# Fitting a minibinder to an LTXXQ motif protein

The target, an LTXXQ motif family protein from Hyphomicrobiales: MLDRIDGRLAFLKTELKITDEQTPSWDELAGVIRSMAESHNALMQGMLKEFEDGEFLKKPLPKRLAYQKTHLEARLEQVKAVSAAVEKLYAKLSDEQKQAADEIVLPMMGMGMGRSGGSGPRIMFR

The starting binder, 64 residues long: ESEEEAYREFLRKLKKSKNKKAAREAKAFYDEFMWNFGDYPIDADEFEDTLRELLRLLIELLDQ

Computed backbone of the complex, before any changes:
């Protein structure tokens, strides 16, 4: 099965022209993104399975809000981990690489401003 | 079938459903899923695939 996030990470590595000396820091960032994607995808599949098992509608409002809080806390930890790895890599980039990096929209930087109740997703990842 | 096409079909089925309980359940689940995962997907391709599967299951629920 193709891992499409690995393809996007390989594309970004090429676009940033990551050098051999920068590769360890790049690999660390890519590993963090991949790990977070796997965890996030497991959470999505877990929620879908909960619906299929008939458990979703049994949750009272406070438990549904607690579930949402758990997801937001996980997302915050993802952003913190990605931010730390980006800072490490960015410090090693040339000025031209920094300009290219500044144009990149990572998955953690998605835009929620146009959504308020059920339109299709808005995804910004290059 | 694209995610957008699946969503439009879901909306059509939701509007026309005679099973009000199933319609409320399907809408509630869709709304909560999008709230949790829709604004900041870490893996946009996997999110779109999962959303298509979700919409297919909800359409099936509404067809019963």

The binder's second and third helices lie against a helical stretch of the target, from His40 to Leu57, that presents methionines, leucines and phenylalanines. The loop joining those binder helices reaches toward the target's Pro107 and Met108, and the target's Arg4, Arg8 and Glu52 supply charges around the site.

Nothing here is measured in a lab: structures and outcomes are all computer predictions. Each mutant is made from the working design, the best binder so far, and compared with it.

## The loop and the end of helix 2

Predicted affinity after Asp39Gly, Tyr40Asp and Asp45Glu stands below that of the starting design. Binder Tyr40 originally rests against the target's Arg75, and binder Asp45 pairs with the target's Arg8. The mutant cannot be placed reliably, so its contacts offer no explanation.

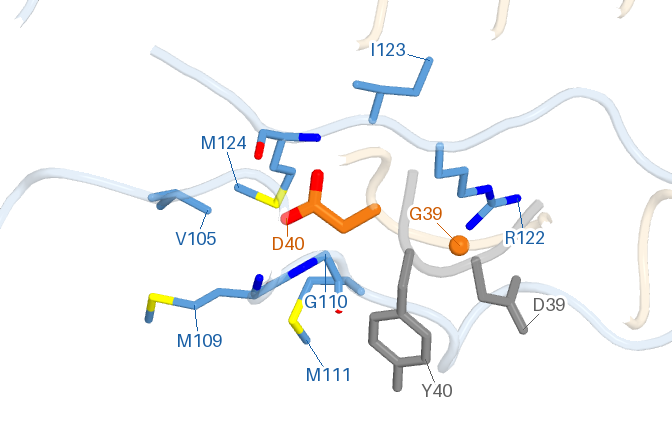
Tyr40Asp and Asp39Gly, overlaid on the earlier pose near target Met109, Gly110 and Met111, with old side chains gray, new ones orange and target residues blue. The close-ups each come from a single predicted structure, whose polar contacts are dashed; the text goes by what most predictions agree on, which may be fewer bonds.

As a result of Phe37Leu and Gly38Glu, predicted affinity decreases sharply. Binder Phe37 sits among the target's His40, Leu43, Met44, Met47 and His71, a hollow that leucine may be too small to fill. With no dependable model of this complex, that remains an inference.

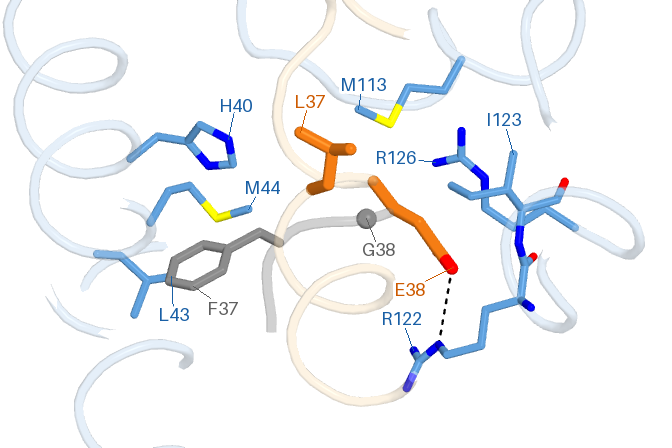
Phe37Leu and Gly38Glu with target His40, Leu43, Met44 and Arg122.

Consider Glu32Met, Tyr40Asp and Ile42Pro. Predicted affinity is raised, and this mutant becomes the working design. The binder shifts, and its Met32 trades a salt bridge to target Arg64 for packing against target Gln68, keeping target Met47 and Phe56 as neighbors. Binder Asp40 pairs with the target's Arg8 and hydrogen-bonds to the backbone of its Met108, while binder Pro42 nestles against target Ala37, His40 and Met108. The backbone of binder Phe37 also gains a hydrogen bond to target His40. Tyr40Asp appeared in the first mutant too, so its accompanying mutations evidently matter.

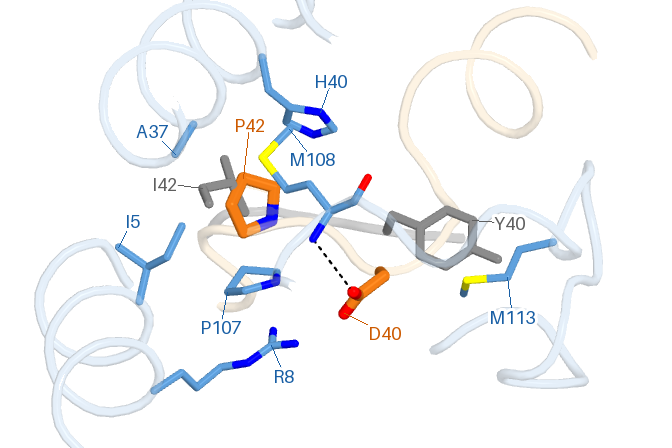
Ile42Pro and Tyr40Asp with target Arg8, Ala37, His40 and Met108.

The binder bearing Phe37Asn and Asp40Gln is predicted to stick far worse than the working design. Its small, polar Asn37 no longer reaches the target's Leu43, Met47 or His71, and its uncharged Gln40 gives up the salt bridge to target Arg8. Either loss could be costly.

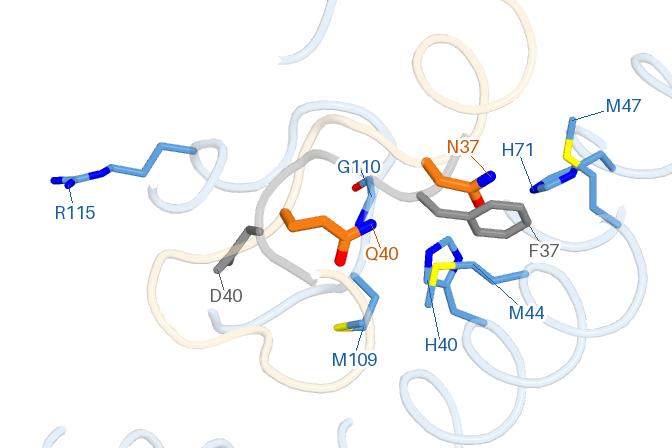
Phe37Asn and Asp40Gln with target His40, Met44, Met47 and Gly110.

## The helix faces and the loop between them

Predicted affinity after Met32Tyr and Glu46Tyr stands about level with that of the working design, so neither is kept. Binder Tyr32 still covers target Met47 and Phe56, and binder Tyr46 adds packing on target Asn41 and Met44 while retaining a hydrogen bond to target Gln45. Both positions seem to have room for a ring.

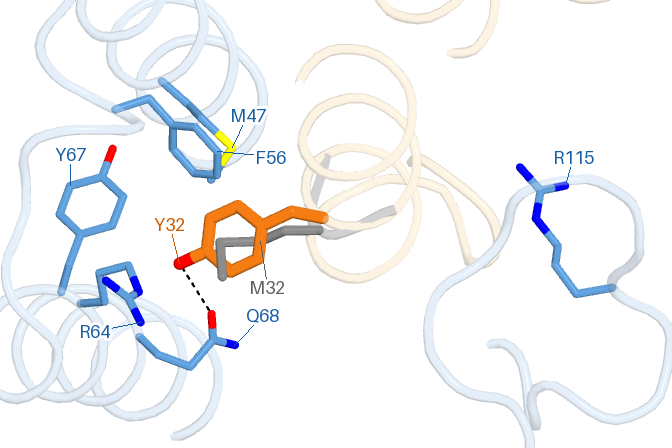
Met32Tyr with target Met47, Phe56 and Gln68.

With Glu3Leu and Phe33Trp, predicted affinity roughly holds, and the working design stays. Binder Leu3 meets the target's Met124 and Phe125, and binder Trp33 extends beyond target Met44 and Met47 to Leu48. Extra contact does not automatically bring a gain.

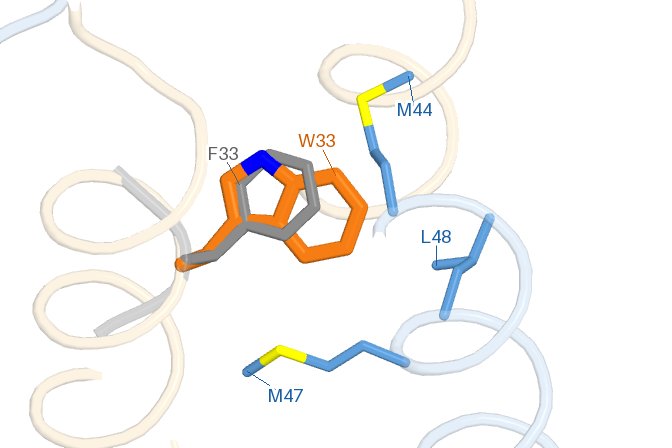
Phe33Trp with target Met44, Met47 and Leu48.

Consider Pro42Leu, Asp43Thr and Leu51Lys. Predicted affinity is lowered. The binder moves, and its Leu42 rests on target Pro107 instead of in the proline's niche. Binder Thr43 drops a hydrogen bond to the backbone of target Met1, and binder Asp40 loses its links to target Arg8 and Met108. Binder position 51 has no consistent partner before or after.

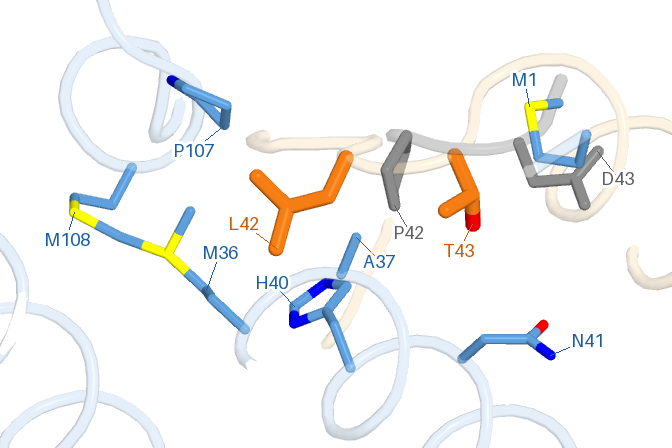
Pro42Leu and Asp43Thr with target Met1, Ala37, His40 and Pro107.

The binder bearing Pro42Leu, Glu48Arg and Leu57Lys is expected to stick less well than the working design. Its Leu42 reaches further, to target Ile5, Ile33 and Met36, its Lys57 pairs with target Glu52, and its Arg48 finds no lasting partner. However, the hydrogen bonds from binder Phe37 and Asp40 disappear, suggesting that loop shape matters more than added packing.

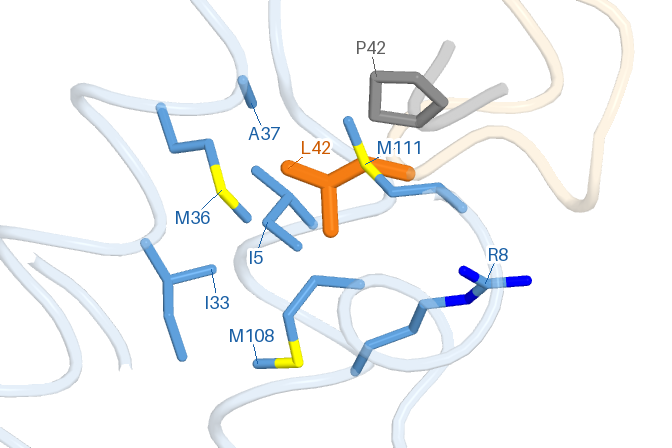
Pro42Leu with target Ile5, Ile33, Met36 and Met108.

Predicted affinity after Phe37Leu and Asp39Glu stands far below that of the working design. In a shifted pose, binder Leu37 keeps only target Met44 from the phenylalanine's hollow, and binder Glu39 leaves target Met113. Different replacements and different accompanying mutations now point to the same inference: the large ring matters.

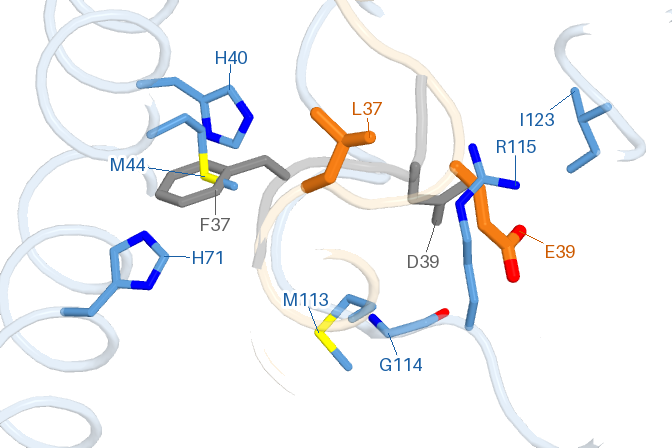
Phe37Leu and Asp39Glu with target His40, Met44, His71 and Met113.

As a result of Met32Ser, Asp39Met and Pro42Leu, predicted affinity decreases steeply. The short binder Ser32 loses target Met47 and Gln68, and binder Met39 only grazes target Gly112. Binder Leu42 packs well, yet the Asp40 salt bridge to target Arg8 is gone. As in the other Leu42 mutants, binder Phe37 loses its backbone hydrogen bond, so proline's rigidity may help position its neighbors.

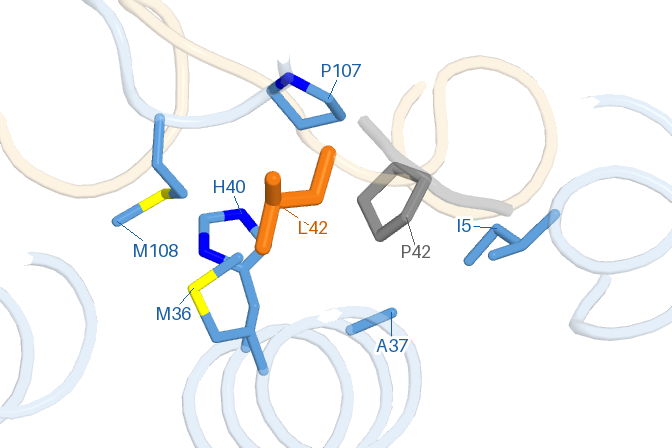
Pro42Leu with target Met36, Ala37, His40 and Met108.

## Around the target's Leu48, Phe51 and Glu52

Consider Glu25Tyr and Leu54Asn. Predicted affinity is greatly lowered, and no trustworthy pose emerges. In the working design, binder Glu25 lies against target Leu57 and binder Leu54 against target Leu48. A polar asparagine plausibly suits that greasy surface poorly, though the tyrosine could contribute.

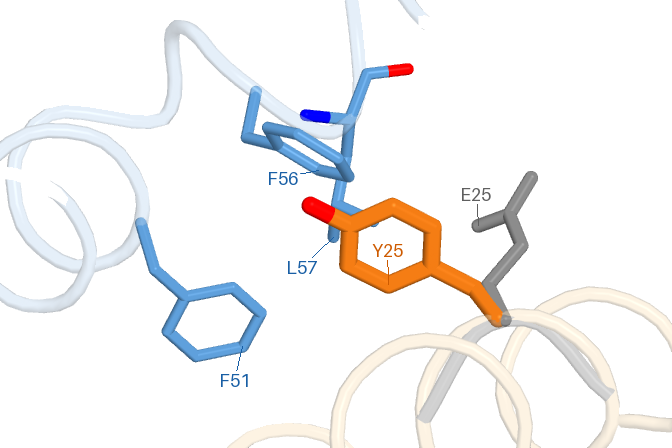
Glu25Tyr, overlaid on the earlier pose, with target Phe51, Phe56 and Leu57.

The binder bearing Phe29Lys and Asp43Gln is predicted to stick much worse than the working design. Its Lys29 hydrogen-bonds to the backbone of target Phe51 but abandons target Met47 and Phe56, which the ring covered. Binder Gln43 moves from target Met1 to Arg4 and Ile5, and binder Asp40 loses its polar links as the pose shifts.

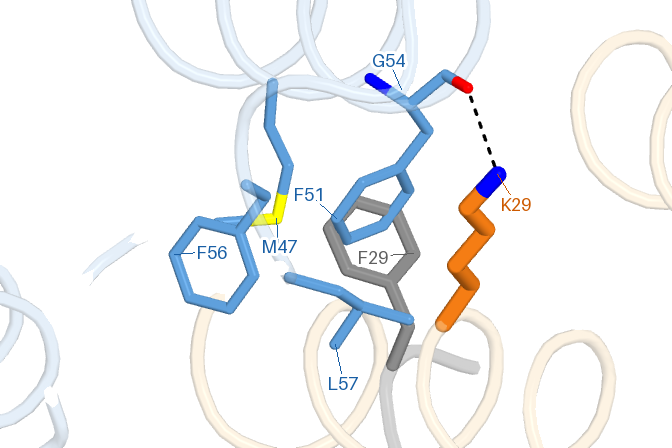
Phe29Lys with target Met47, Phe51, Phe56 and Leu57.

Predicted affinity after Ala44Pro and Glu53Arg stands above that of the working design, and both mutations are carried forward. Binder Arg53 turns a like-charge encounter with target Glu52 into a salt bridge while still lying on target Leu48. Binder Pro44 packs against target Arg4, which alanine only brushed, and may steady the start of helix 3. Either could supply the gain.

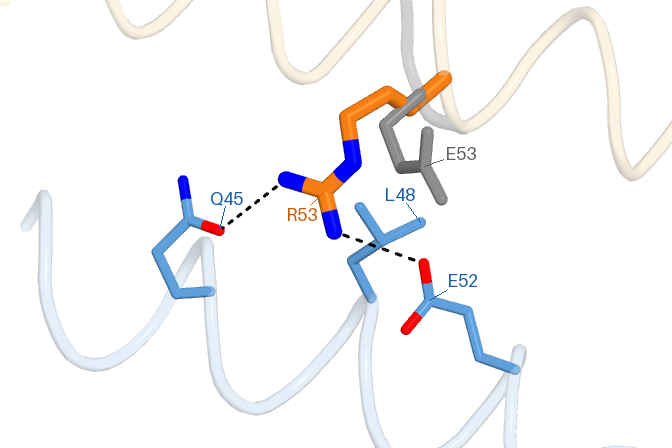
Glu53Arg with target Gln45, Leu48 and Glu52.

## The loop and its flanking helices

With Pro41Ser and Pro44Asp, predicted affinity decreases sharply. Binder Ser41 makes no lasting contact, binder Asp44 leaves target Arg4, and binder Pro42 slips off target Ile5 and Ala37. Binder Pro41 hardly touched the target, so any contribution it makes is probably to loop shape.

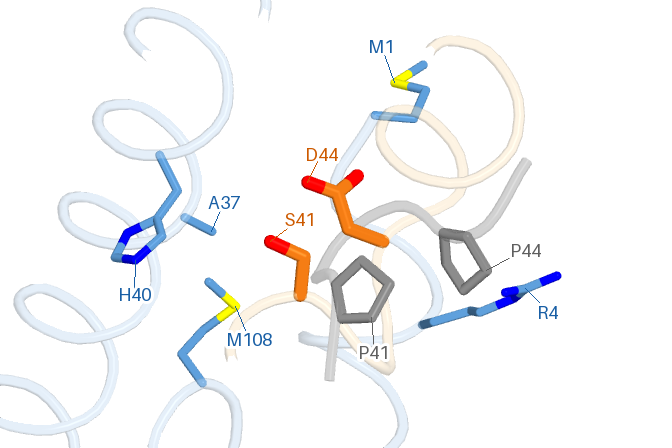
Pro41Ser and Pro44Asp with target Met1, Arg4 and Ala37.

Consider Asn36Pro, Pro42Tyr and Glu46Leu. Predicted affinity is greatly lowered, with no reliable complex to inspect. Proline cannot reproduce the hydrogen bond from binder Asn36 to target Gln68 and may distort helix 2, while tyrosine may crowd the niche of binder Pro42. The effect of Glu46Leu cannot be separated out.

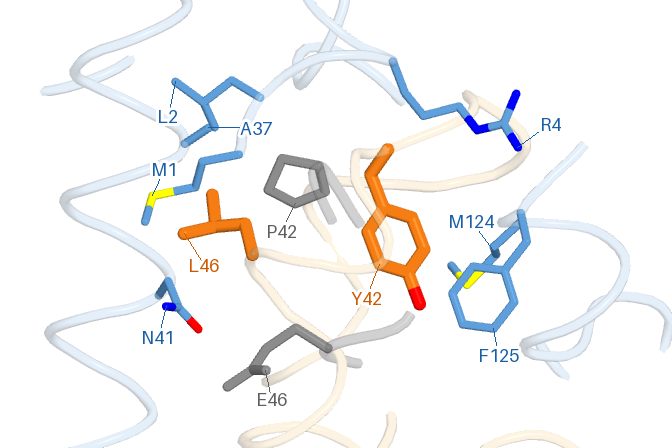
Pro42Tyr and Glu46Leu with target Arg4, Ala37 and Asn41.

The binder bearing Phe33Leu and Met34Tyr is expected to stick worse than the working design. Its Leu33 keeps target Met47 but loses Met44, while its Tyr34 turns from target Arg115 to Ile123 and Arg126. Binder Thr50 and Arg53 lift off target Leu48, so new contacts with the target's tail may come at the expense of the central helix.

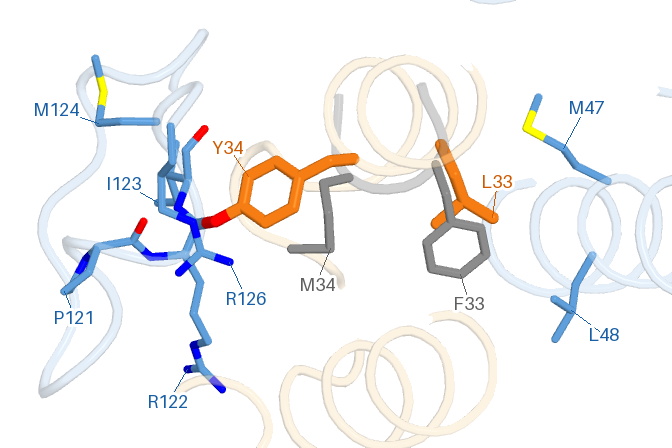
Phe33Leu and Met34Tyr with target Met47, Leu48, Ile123 and Arg126.

Predicted affinity after Met34Glu and Trp35Phe stands far below that of the working design. Binder Phe35 touches target Leu72 just as tryptophan did, while binder Glu34 loses the methionine's packing on target Arg115. The pose shifts, but these modest changes do not explain so large a drop.

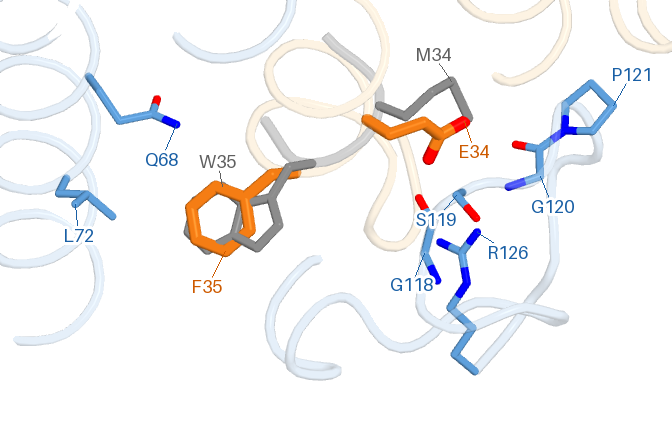
Met34Glu and Trp35Phe with target Gln68, Leu72 and Pro121.

As a result of Pro44Ser and Leu54Phe, predicted affinity roughly holds, and neither mutation is kept. Binder Ser44 loosens the contact with target Arg4, while binder Phe54 spreads from target Leu48 to Met47 and Phe51. The two may offset each other, or both may matter little.

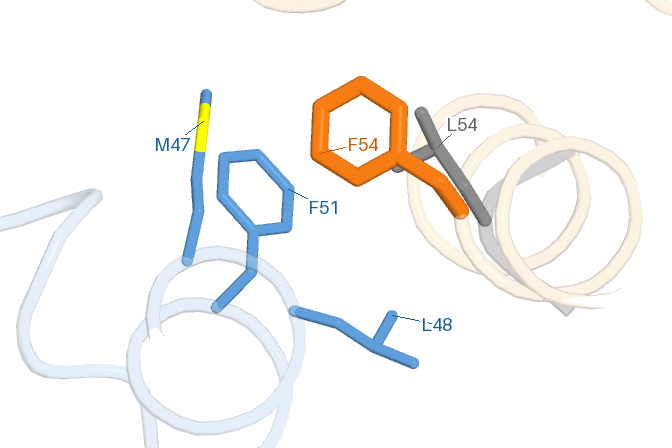
Leu54Phe with target Met47, Leu48 and Phe51.

Consider Trp35Phe and Glu46Leu. Predicted affinity is raised, and this mutant becomes the working design. Binder Leu46 gives up a hydrogen bond to target Gln45 and packs on target Asn41 and Met44, a reasonable setting for a nonpolar side chain. Binder Phe35 only skims target Gln68 and Leu72, and binder Asp39 gains a hydrogen bond to the backbone of target Gly112. Each mutation appeared earlier in a much weaker predicted binder, so those losses probably involved the accompanying changes.

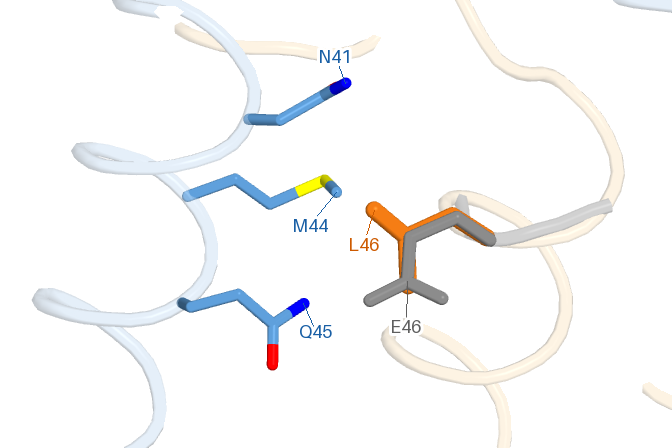
Glu46Leu with target Asn41, Met44 and Gln45.

## The whole interface

The best design carries Glu32Met, Trp35Phe, Tyr40Asp, Ile42Pro, Ala44Pro, Glu46Leu and Glu53Arg. It is predicted to bind far better than the starting binder, with a confidently modelled interface.

Its sequence: ESEEEAYREFLRKLKKSKNKKAAREAKAFYDMFMFNFGDDPPDPDLFEDTLRRLLRLLIELLDQ

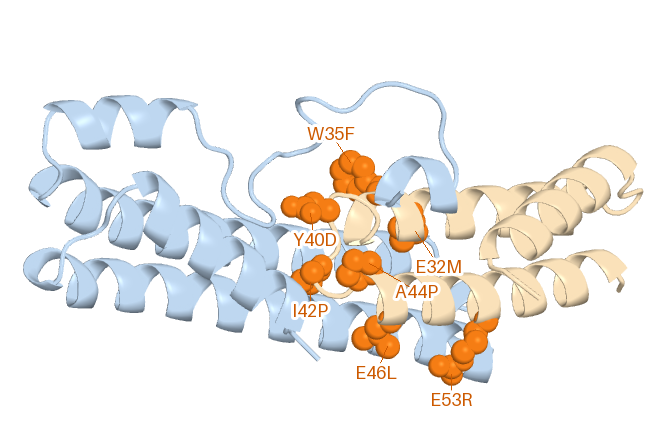
The final complex, with the target pale blue, the binder pale orange and side chains that differ from the start as orange spheres.

The predictions favor a nonpolar face over the target's Met44, Met47, Leu48, Phe51 and Phe56. On the binder, that means phenylalanine at 37, aromatic rings at 29 and 33, and substantial hydrophobic side chains at 32, 46 and 54. Enlarging these further brings no clear predicted gain.

They also favor a proline-rich binder loop, with Pro42 against target Ala37, His40 and Met108, and Asp40 facing target Arg8. Arginine at binder position 53 suits the nearby target Glu52, although that salt bridge does not persist in the final model.

The changes to avoid, by these predictions, are shrinking binder Phe37, replacing binder Pro42 with something bulkier, and putting polar or charged side chains on the nonpolar face. Because the mutations always come in groups, each of these preferences is an inference from the overall pattern.